# Side-chain swaps in a nanobody against elongation factor Tu

The target was elongation factor Tu from Oceanospirillales, possibly a single domain of it.

Target sequence: MKHPSGYTIEDVIETGKQRRAQFDFDKFQPDFMGLVFLNADRGWPITSGVRPAHQVTSDILTSGEQMFFENDILMPGESARAYIKLLAPEYYPKSLSVGKEINMNSGGRVIGKVTILELYNEILLVGS

Starting nanobody, numbered sequentially along the chain: QVQLVESGGGLAKPGGSLRLSCVATGTLKNVYTMGWYRQAPGKDRELVAEIIRGIGINYADSVKGRFTISRDDAKNAVYLQMSDLKSEDTAVYYCNIGRLLNPRDPGIRRLYWGQGTRVTVSS

The two are predicted to dock like this:
Amino acid sequence: MKHPSGYTIEDVIETGKQRRAQFDFDKFQPDFMGLVFLNADRGWPITSGVRPAHQVTSDILTSGEQMFFENDILMPGESARAYIKLLAPEYYPKSLSVGKEINMNSGGRVIGKVTILELYNEILLVGS
Amino acid sequence: QVQLVESGGGLAKPGGSLRLSCVATGTLKNVYTMGWYRQAPGKDRELVAEIIRGIGINYADSVKGRFTISRDDAKNAVYLQMSDLKSEDTAVYYCNIGRLLNPRDPGIRRLYWGQGTRVTVSS
Repeated sequence: MKHPSGYTIEDVIETGKQRRAQFDFDKFQPDFMGLVFLNADRGWPITSGVRPAHQVTSDILTSGEQMFFENDILMPGESARAYIKLLAPEYYPKSLSVGKEINMNSGGRVIGKVTILELYNEILLVGS
Repeated sequence: QVQLVESGGGLAKPGGSLRLSCVATGTLKNVYTMGWYRQAPGKDRELVAEIIRGIGINYADSVKGRFTISRDDAKNAVYLQMSDLKSEDTAVYYCNIGRLLNPRDPGIRRLYWGQGTRVTVSS
């Protein structure tokens, strides 16, 4: 119900609505679109603007902003599509492909996974 | 060419103690995190304890009060003192070091992992 930070689920939903309404694809410049799954054992939903760490390779962990366009929040145990912008893609070129599944992390724990559905930033593409 | 060498794993009885050690060989710059993860059969790898430069120490709730992480900068080493061991602590334990790829941005890190040391707690 309440997050340790004092936020309520209603606050999270409102944040999600606002961020979806303000979303601009051309300004955001996503690196890819992914299917985001949030593990069922998490006690708290996520919403647009969250920045979990993405395990893009076995040894590179990088922050990435997720912007959901079909939903205001993503509940534990559910999946939704998001546009994703990764931090510093020049550090891990040719690391992703359509269909690749990568873990997402928070606080040192795997909290879900992201499956690459469409890859826009060609620096990241394996082969081509 | 950084290698992490773990030691100290093995068999323990419930209530017993083990001390894990990890020594990094080679040159590491911009070390941000040093810690221990574990992976039990059929489960995802999880954080046990980590030291975050400039911030402090995090412990998994399941080990708080029983495990203590420490470091020795002169030896490039990190340790995990494990006390009051339980069967639930049975896992392969991995040393992990995270190095900042950009000193001004902790959002991107290169991770180094050891090969793992097995800890078995059984009666």

All structures and outcomes here were predicted by computer, with none measured in an assay.

## CDR3 along the target's strand

The first mutant carried Leu111→Gly. In the starting nanobody, the initial reference, Leu111 made a backbone hydrogen bond with target Asp59 and packed against Asp59 and Leu61. For predicted binding, the swap was harmful. Glycine kept the hydrogen bond but lost the packing, suggesting that the side chain mattered too.

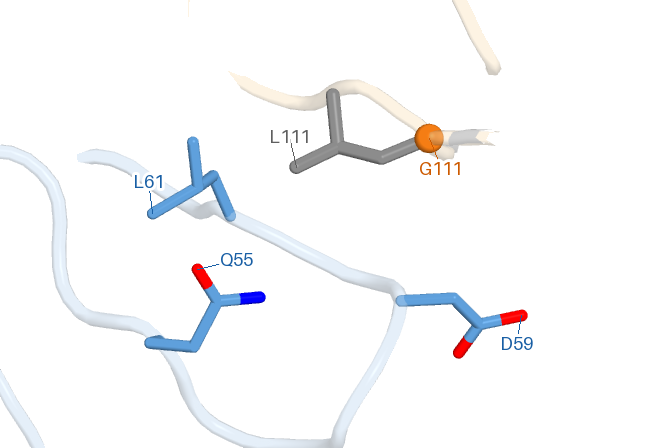
Leu111→Gly near target Gln55, Asp59 and Leu61, with the old side chain gray, the new orange and target residues blue. Dashes in these pictures mark polar contacts in a single prediction; some don't hold up in repeat predictions, and the text doesn't count them.

Next came Leu101→Arg, Gly107→Phe and Leu111→Val. Besides the Leu111 contacts, the reference had Leu101 against target Tyr91 and a backbone hydrogen bond from Gly107 to target Ser63. After these swaps, the binder likely bound far more loosely. No reliable pose emerged, so no single swap could be blamed.

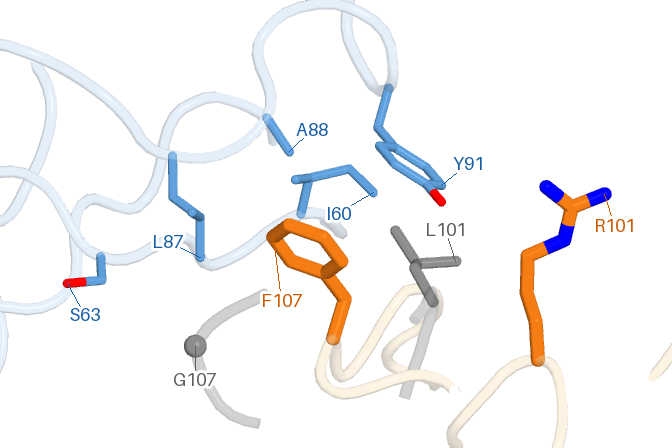
Gly107→Phe and Leu101→Arg laid onto the reference pose, near target Ser63, Leu87 and Tyr91.

Gly107→Asn was then combined with Arg109→Gln and Arg110→Tyr. Binder Gly107 and Arg109 had paired backbones with target Ser63 and Leu61, while Arg110 formed a salt bridge with target Asp59 and touched Ile60. With these introduced, predicted affinity fell sharply. The model could not place the binder confidently, leaving the cause open.

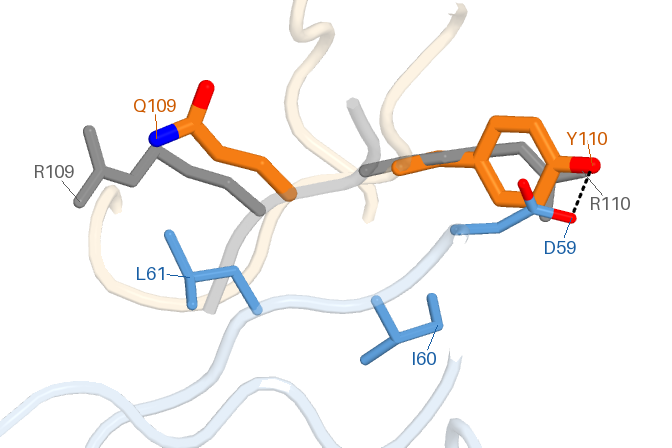
Arg110→Tyr and Arg109→Gln beside target Asp59, Ile60 and Leu61.

## The pocket around binder position 108

Ile108→Gln changed a side chain nestled among target Ile60, Thr62, Leu87, Tyr91 and Tyr92. Carrying it, the nanobody was probably a much weaker binder than the reference. Its pose was uncertain, but a polar amide plausibly suited this largely hydrophobic pocket poorly.

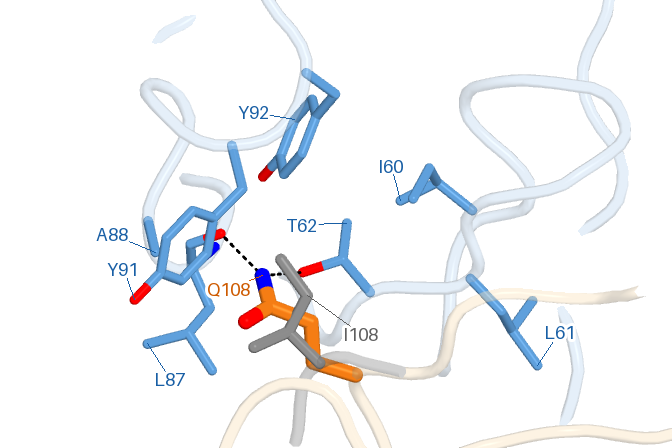
Ile108→Gln among target Ile60, Thr62, Leu87, Tyr91 and Tyr92.

Ile108→Ala with Leu111→Ala trimmed both that pocket residue and the leucine on target Asp59 and Leu61. What the pair did, basically, was cut predicted binding drastically. No dependable complex resulted, and methyl groups were probably too small to replace the packing.

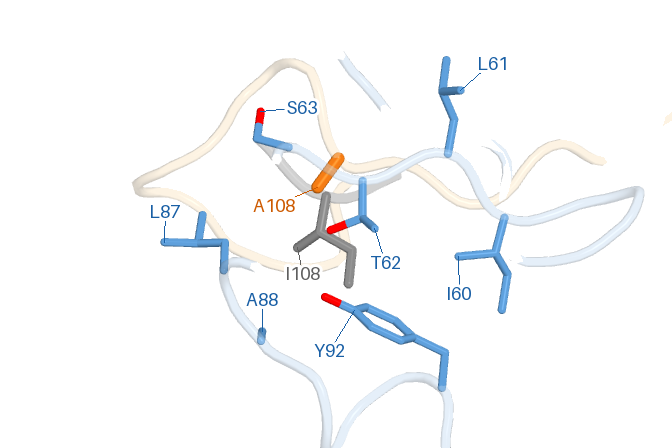
Ile108→Ala facing target Ile60, Thr62, Leu87 and Tyr92.

## CDR3 from the pocket rim to the strand

Asp105→Leu replaced a residue that only grazed target Leu87. Afterward, predicted affinity was higher, and this mutant became the reference. Leucine itself just brushed target Leu87 and Ala88, but the binder's framework gained contacts with target Gly108: packing from Tyr37 and a backbone hydrogen bond from Leu47. Removing a charge beside a hydrophobic patch may have helped, though the light local contact explained little.

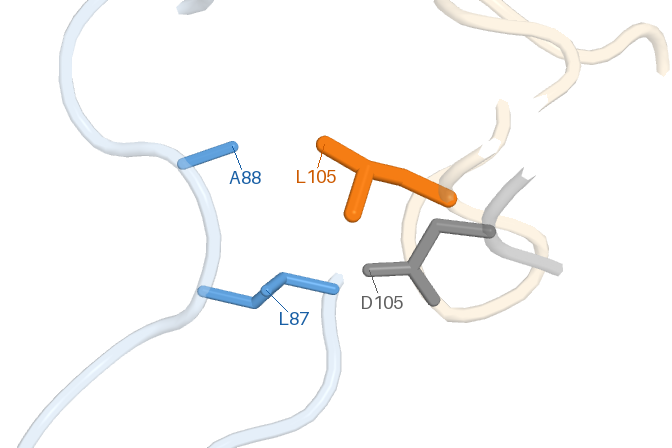
Asp105→Leu next to target Leu87 and Ala88.

Arg109→Gln was then tested alone, at the binder residue whose backbone paired with target Leu61. For binding, it was predicted to be harmful. The pairing survived, but the new framework contacts with target Gly108 vanished, as did Arg110's packing on target Asp59. Any effect therefore seemed indirect, perhaps a shift in how the binder sat.

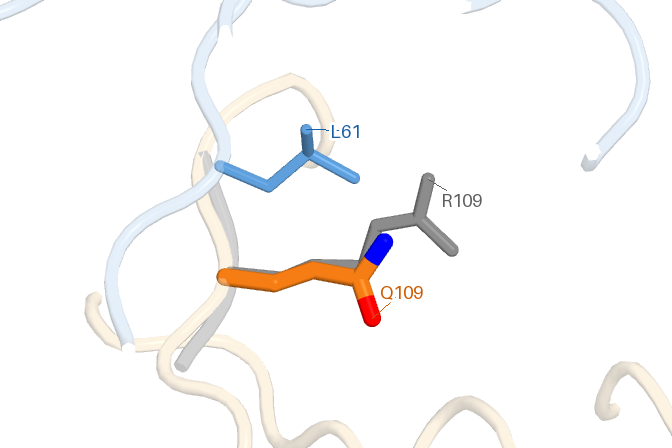
Arg109→Gln beside target Leu61.

Leu111→Pro altered the residue that hydrogen-bonded to the backbone of target Asp59 and leaned on Leu61. After this swap, the binder likely bound much more loosely. No convincing pose was found. Proline lacks a backbone NH and restricts the chain, so it probably disrupted the strand pairing.

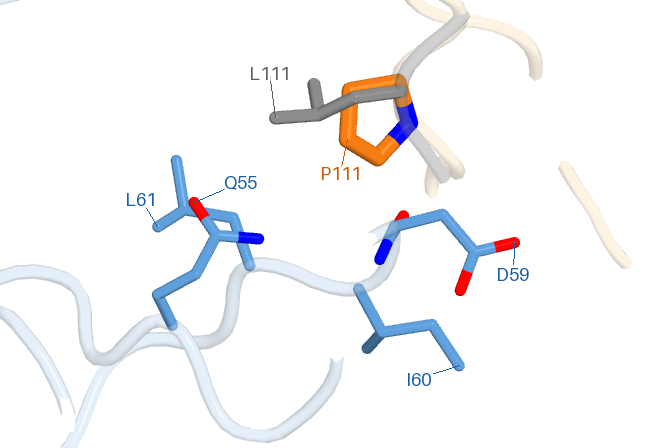
Leu111→Pro laid onto the reference pose, near target Gln55, Asp59, Ile60 and Leu61.

Another mutant combined Gly107→Arg, Arg109→Asn and Arg110→Tyr, at binder residues that engaged target Ser63, Leu61 and Asp59, respectively. With these introduced, computed affinity dropped steeply, and the binder had no settled placement. Losing glycine's small size and flexibility was one possible cause, but it was not isolated.

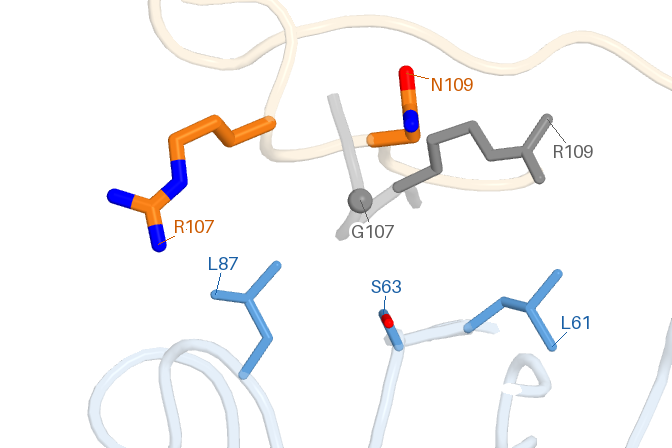
Gly107→Arg and Arg109→Asn laid onto the reference pose, near target Leu61, Ser63 and Leu87.

Ile108→Ser and Leu111→Ile changed the pocket residue and the leucine resting on target Leu61. Carrying both, the nanobody was probably far weaker than the reference. Ser108 hydrogen-bonded to target Thr62 and the Leu87 backbone, while Ile111 kept the backbone bond and packed on target Asp59 instead of Leu61. The new polar bonds apparently could not make up for lost hydrophobic packing.

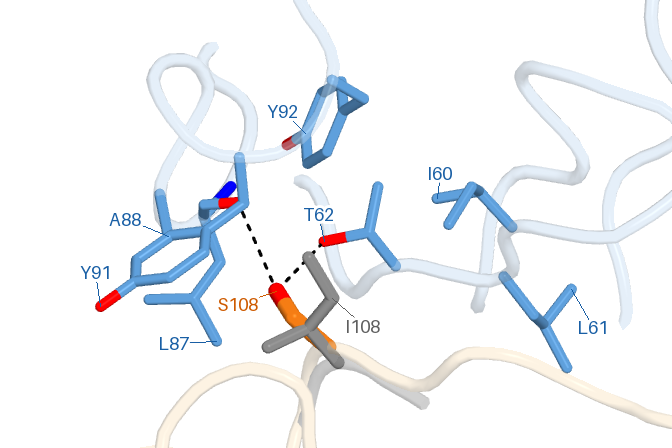
Ile108→Ser among target Ile60, Thr62, Leu87, Tyr91 and Tyr92.

Asn102→Glu, Arg109→Pro and Arg110→Leu came next. In the reference, these binder residues supplied a hydrogen bond to target Tyr91, backbone pairing with Leu61 and the Asp59 salt bridge. Together, the swaps greatly reduced predicted binding. With no trustworthy pose, proline within the paired strand was only a plausible suspect.

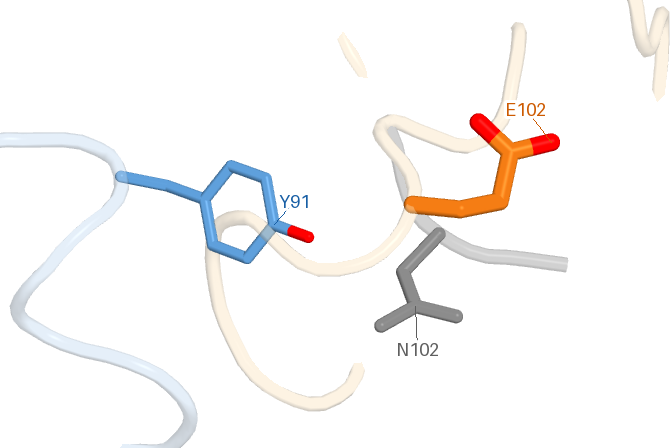
Asn102→Glu laid onto the reference pose, beside target Tyr91.

Asn102→Tyr, Arg109→Ser and Leu111→Ser involved the same Tyr91 hydrogen bond and the backbone links to target Leu61 and Asp59. After these swaps, expected affinity was much lower. The docking was again uncertain. Serine at 111 may have packed too little, though the other swaps could also have contributed.

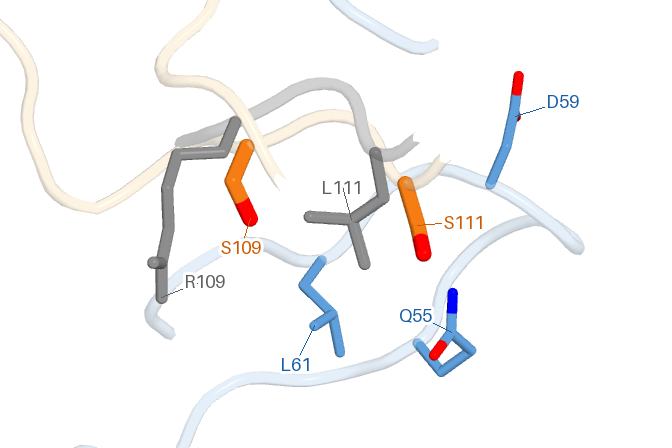
Leu111→Ser and Arg109→Ser near target Gln55, Asp59 and Leu61.

## CDR2 and the CDR3 strand

Asn58→Asp in CDR2 was joined by Arg109→Gln and Arg110→Tyr. Binder Asn58 had no consistent target contact, while Arg109 paired with target Leu61 and Arg110 bridged to Asp59. For predicted binding, the combination was beneficial, and it became the reference.

Asp58 formed a salt bridge with the target's own Arg109, which binder Tyr59 also engaged through a backbone hydrogen bond. Binder Glu50 bonded to the backbone of target Gly108, as Leu47's bond there disappeared. Gln109 kept the strand pairing, and Tyr110 hydrogen-bonded to and packed on target Asp59. Since Arg109→Gln alone had lowered predicted binding, its partners probably supplied the gain. Both CDR3 swaps had also appeared in the third mutant, which had Asn107 and lacked Asp58 and Leu105, so context evidently mattered.

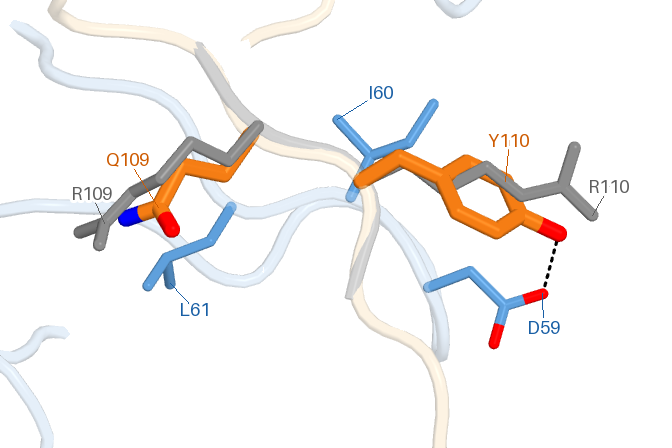
Arg109→Gln and Arg110→Tyr along target Asp59, Ile60 and Leu61.

Asp58→Asn and Tyr110→Val changed the binder's partners for target Arg109 and Asp59. After them, the binder likely bound far more loosely. Asn58 traded the salt bridge for a hydrogen bond to the backbone of target Gly107, and Val110 hardly reached target Asp59 and Ile60. Binder Glu50's bond and some of Ile108's packing also went. The charge, the ring or both probably mattered.

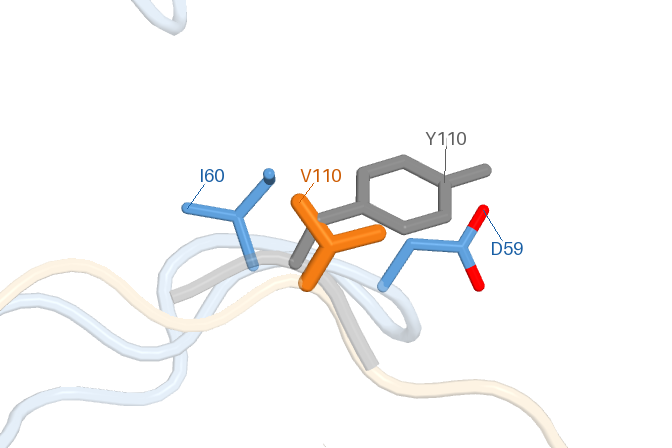
Tyr110→Val beside target Asp59 and Ile60.

## The pocket and its neighbors

Gly107→Asp and Ile108→Val altered the binder's backbone partner for target Ser63 and the adjacent pocket residue. With both introduced, modelled affinity fell a long way. Asp107 retained the backbone bond and packed on target Ser63, but the shorter Val108 lost target Ile60 and Tyr91. An underfilled pocket, a charge beside it or both could have been responsible.

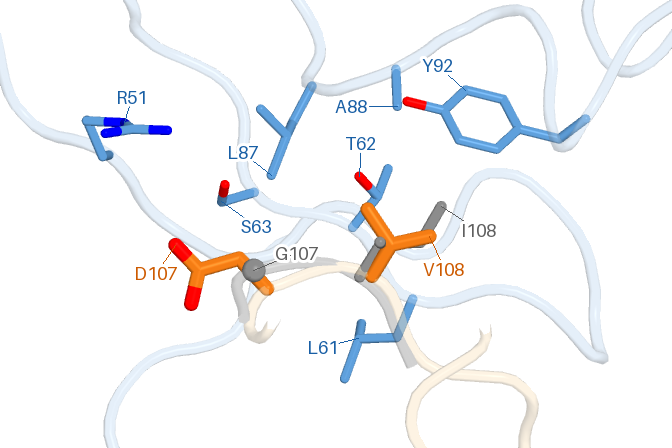
Ile108→Val and Gly107→Asp near target Thr62, Ser63, Leu87 and Tyr92.

Ile108→Leu was paired with Leu111→His. Ile108 had filled the pocket, and Leu111 at this stage both bonded to and packed on target Asp59. Carrying these swaps, the nanobody was probably a stronger binder than the reference, which it replaced. Leu108 packed on target Tyr91 and Tyr92, while His111 kept the backbone bond and lay against target Leu61. Leucine preserved hydrophobic bulk and histidine offered a flat packing face. Still, Leu108 touched less of the pocket, so the contacts did not fully explain the gain.

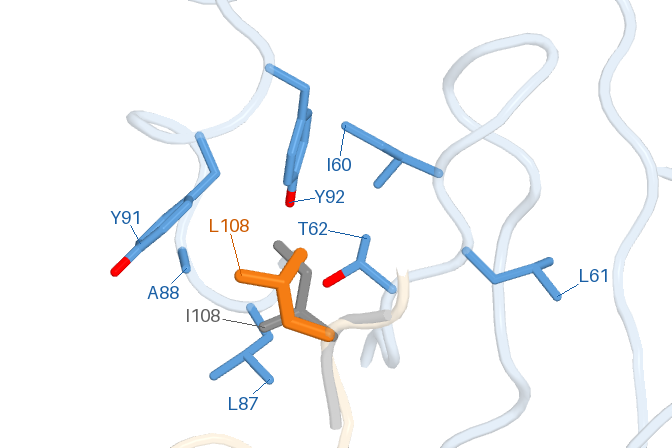
Ile108→Leu among target Ile60, Thr62, Leu87, Tyr91 and Tyr92.

Leu105→Ala, Gly107→Asn and Tyr110→Ala changed binder residues that met target Leu87, Ser63, and Asp59 with Ile60, respectively. What they did was reduce predicted binding severely. No credible pose remained, possibly because two packing side chains and the flexible glycine went at once.

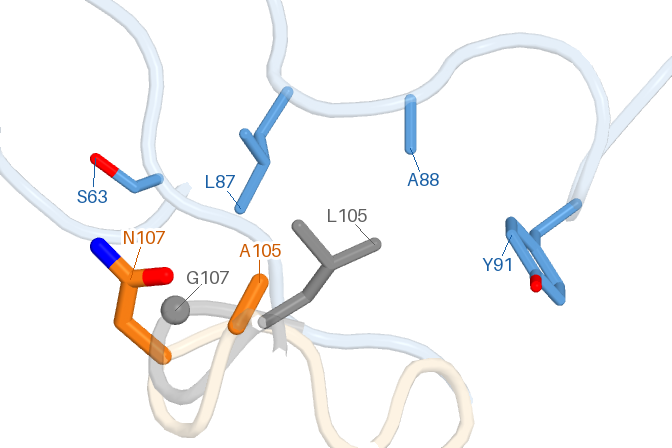
Gly107→Asn and Leu105→Ala near target Ser63, Leu87, Ala88 and Tyr91.

## What the target wants from a binder

The best design carried Asn58→Asp, Asp105→Leu, Ile108→Leu, Arg109→Gln, Arg110→Tyr and Leu111→His. It had a confidently modelled interface and was predicted to bind far better than the start.

Its sequence: QVQLVESGGGLAKPGGSLRLSCVATGTLKNVYTMGWYRQAPGKDRELVAEIIRGIGIDYADSVKGRFTISRDDAKNAVYLQMSDLKSEDTAVYYCNIGRLLNPRLPGLQYHYWGQGTRVTVSS

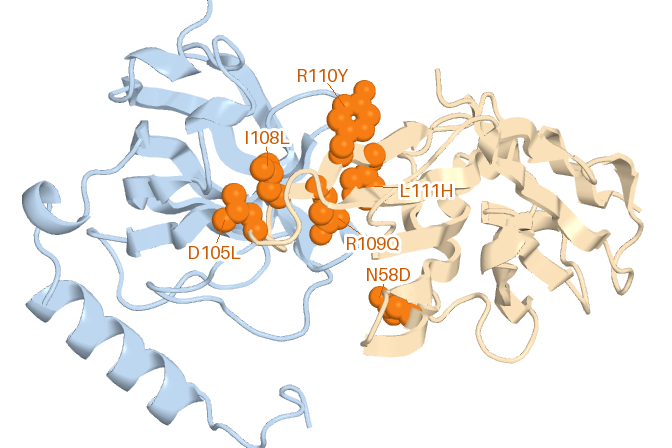
The final complex, with the target pale blue, the binder pale orange and side chains that differ from the start as orange spheres.

The predictions favored a CDR3 strand pairing binder positions 107, 109 and 111 with the backbone of target Ser63, Leu61 and Asp59. Position 108 suited leucine or isoleucine against target Tyr91 and Tyr92, and 111 suited histidine or leucine near target Leu61. Around these, binder Leu105 met target Leu87, while Leu101 and Asn102 met Tyr91.

They also favored the combination of Asp58 opposite target Arg109 and Tyr110 on target Asp59, with Gln109 accepted in that company. Binder Tyr37, Leu47 and Glu50 supported this arrangement at target Gly108, but were never varied.

The predictions argued against small or polar residues at binder position 108, glycine at 111 and proline in the paired strand. Keeping binder Gly107 looked safest, since every mutant replacing it fared far worse, although always alongside other swaps.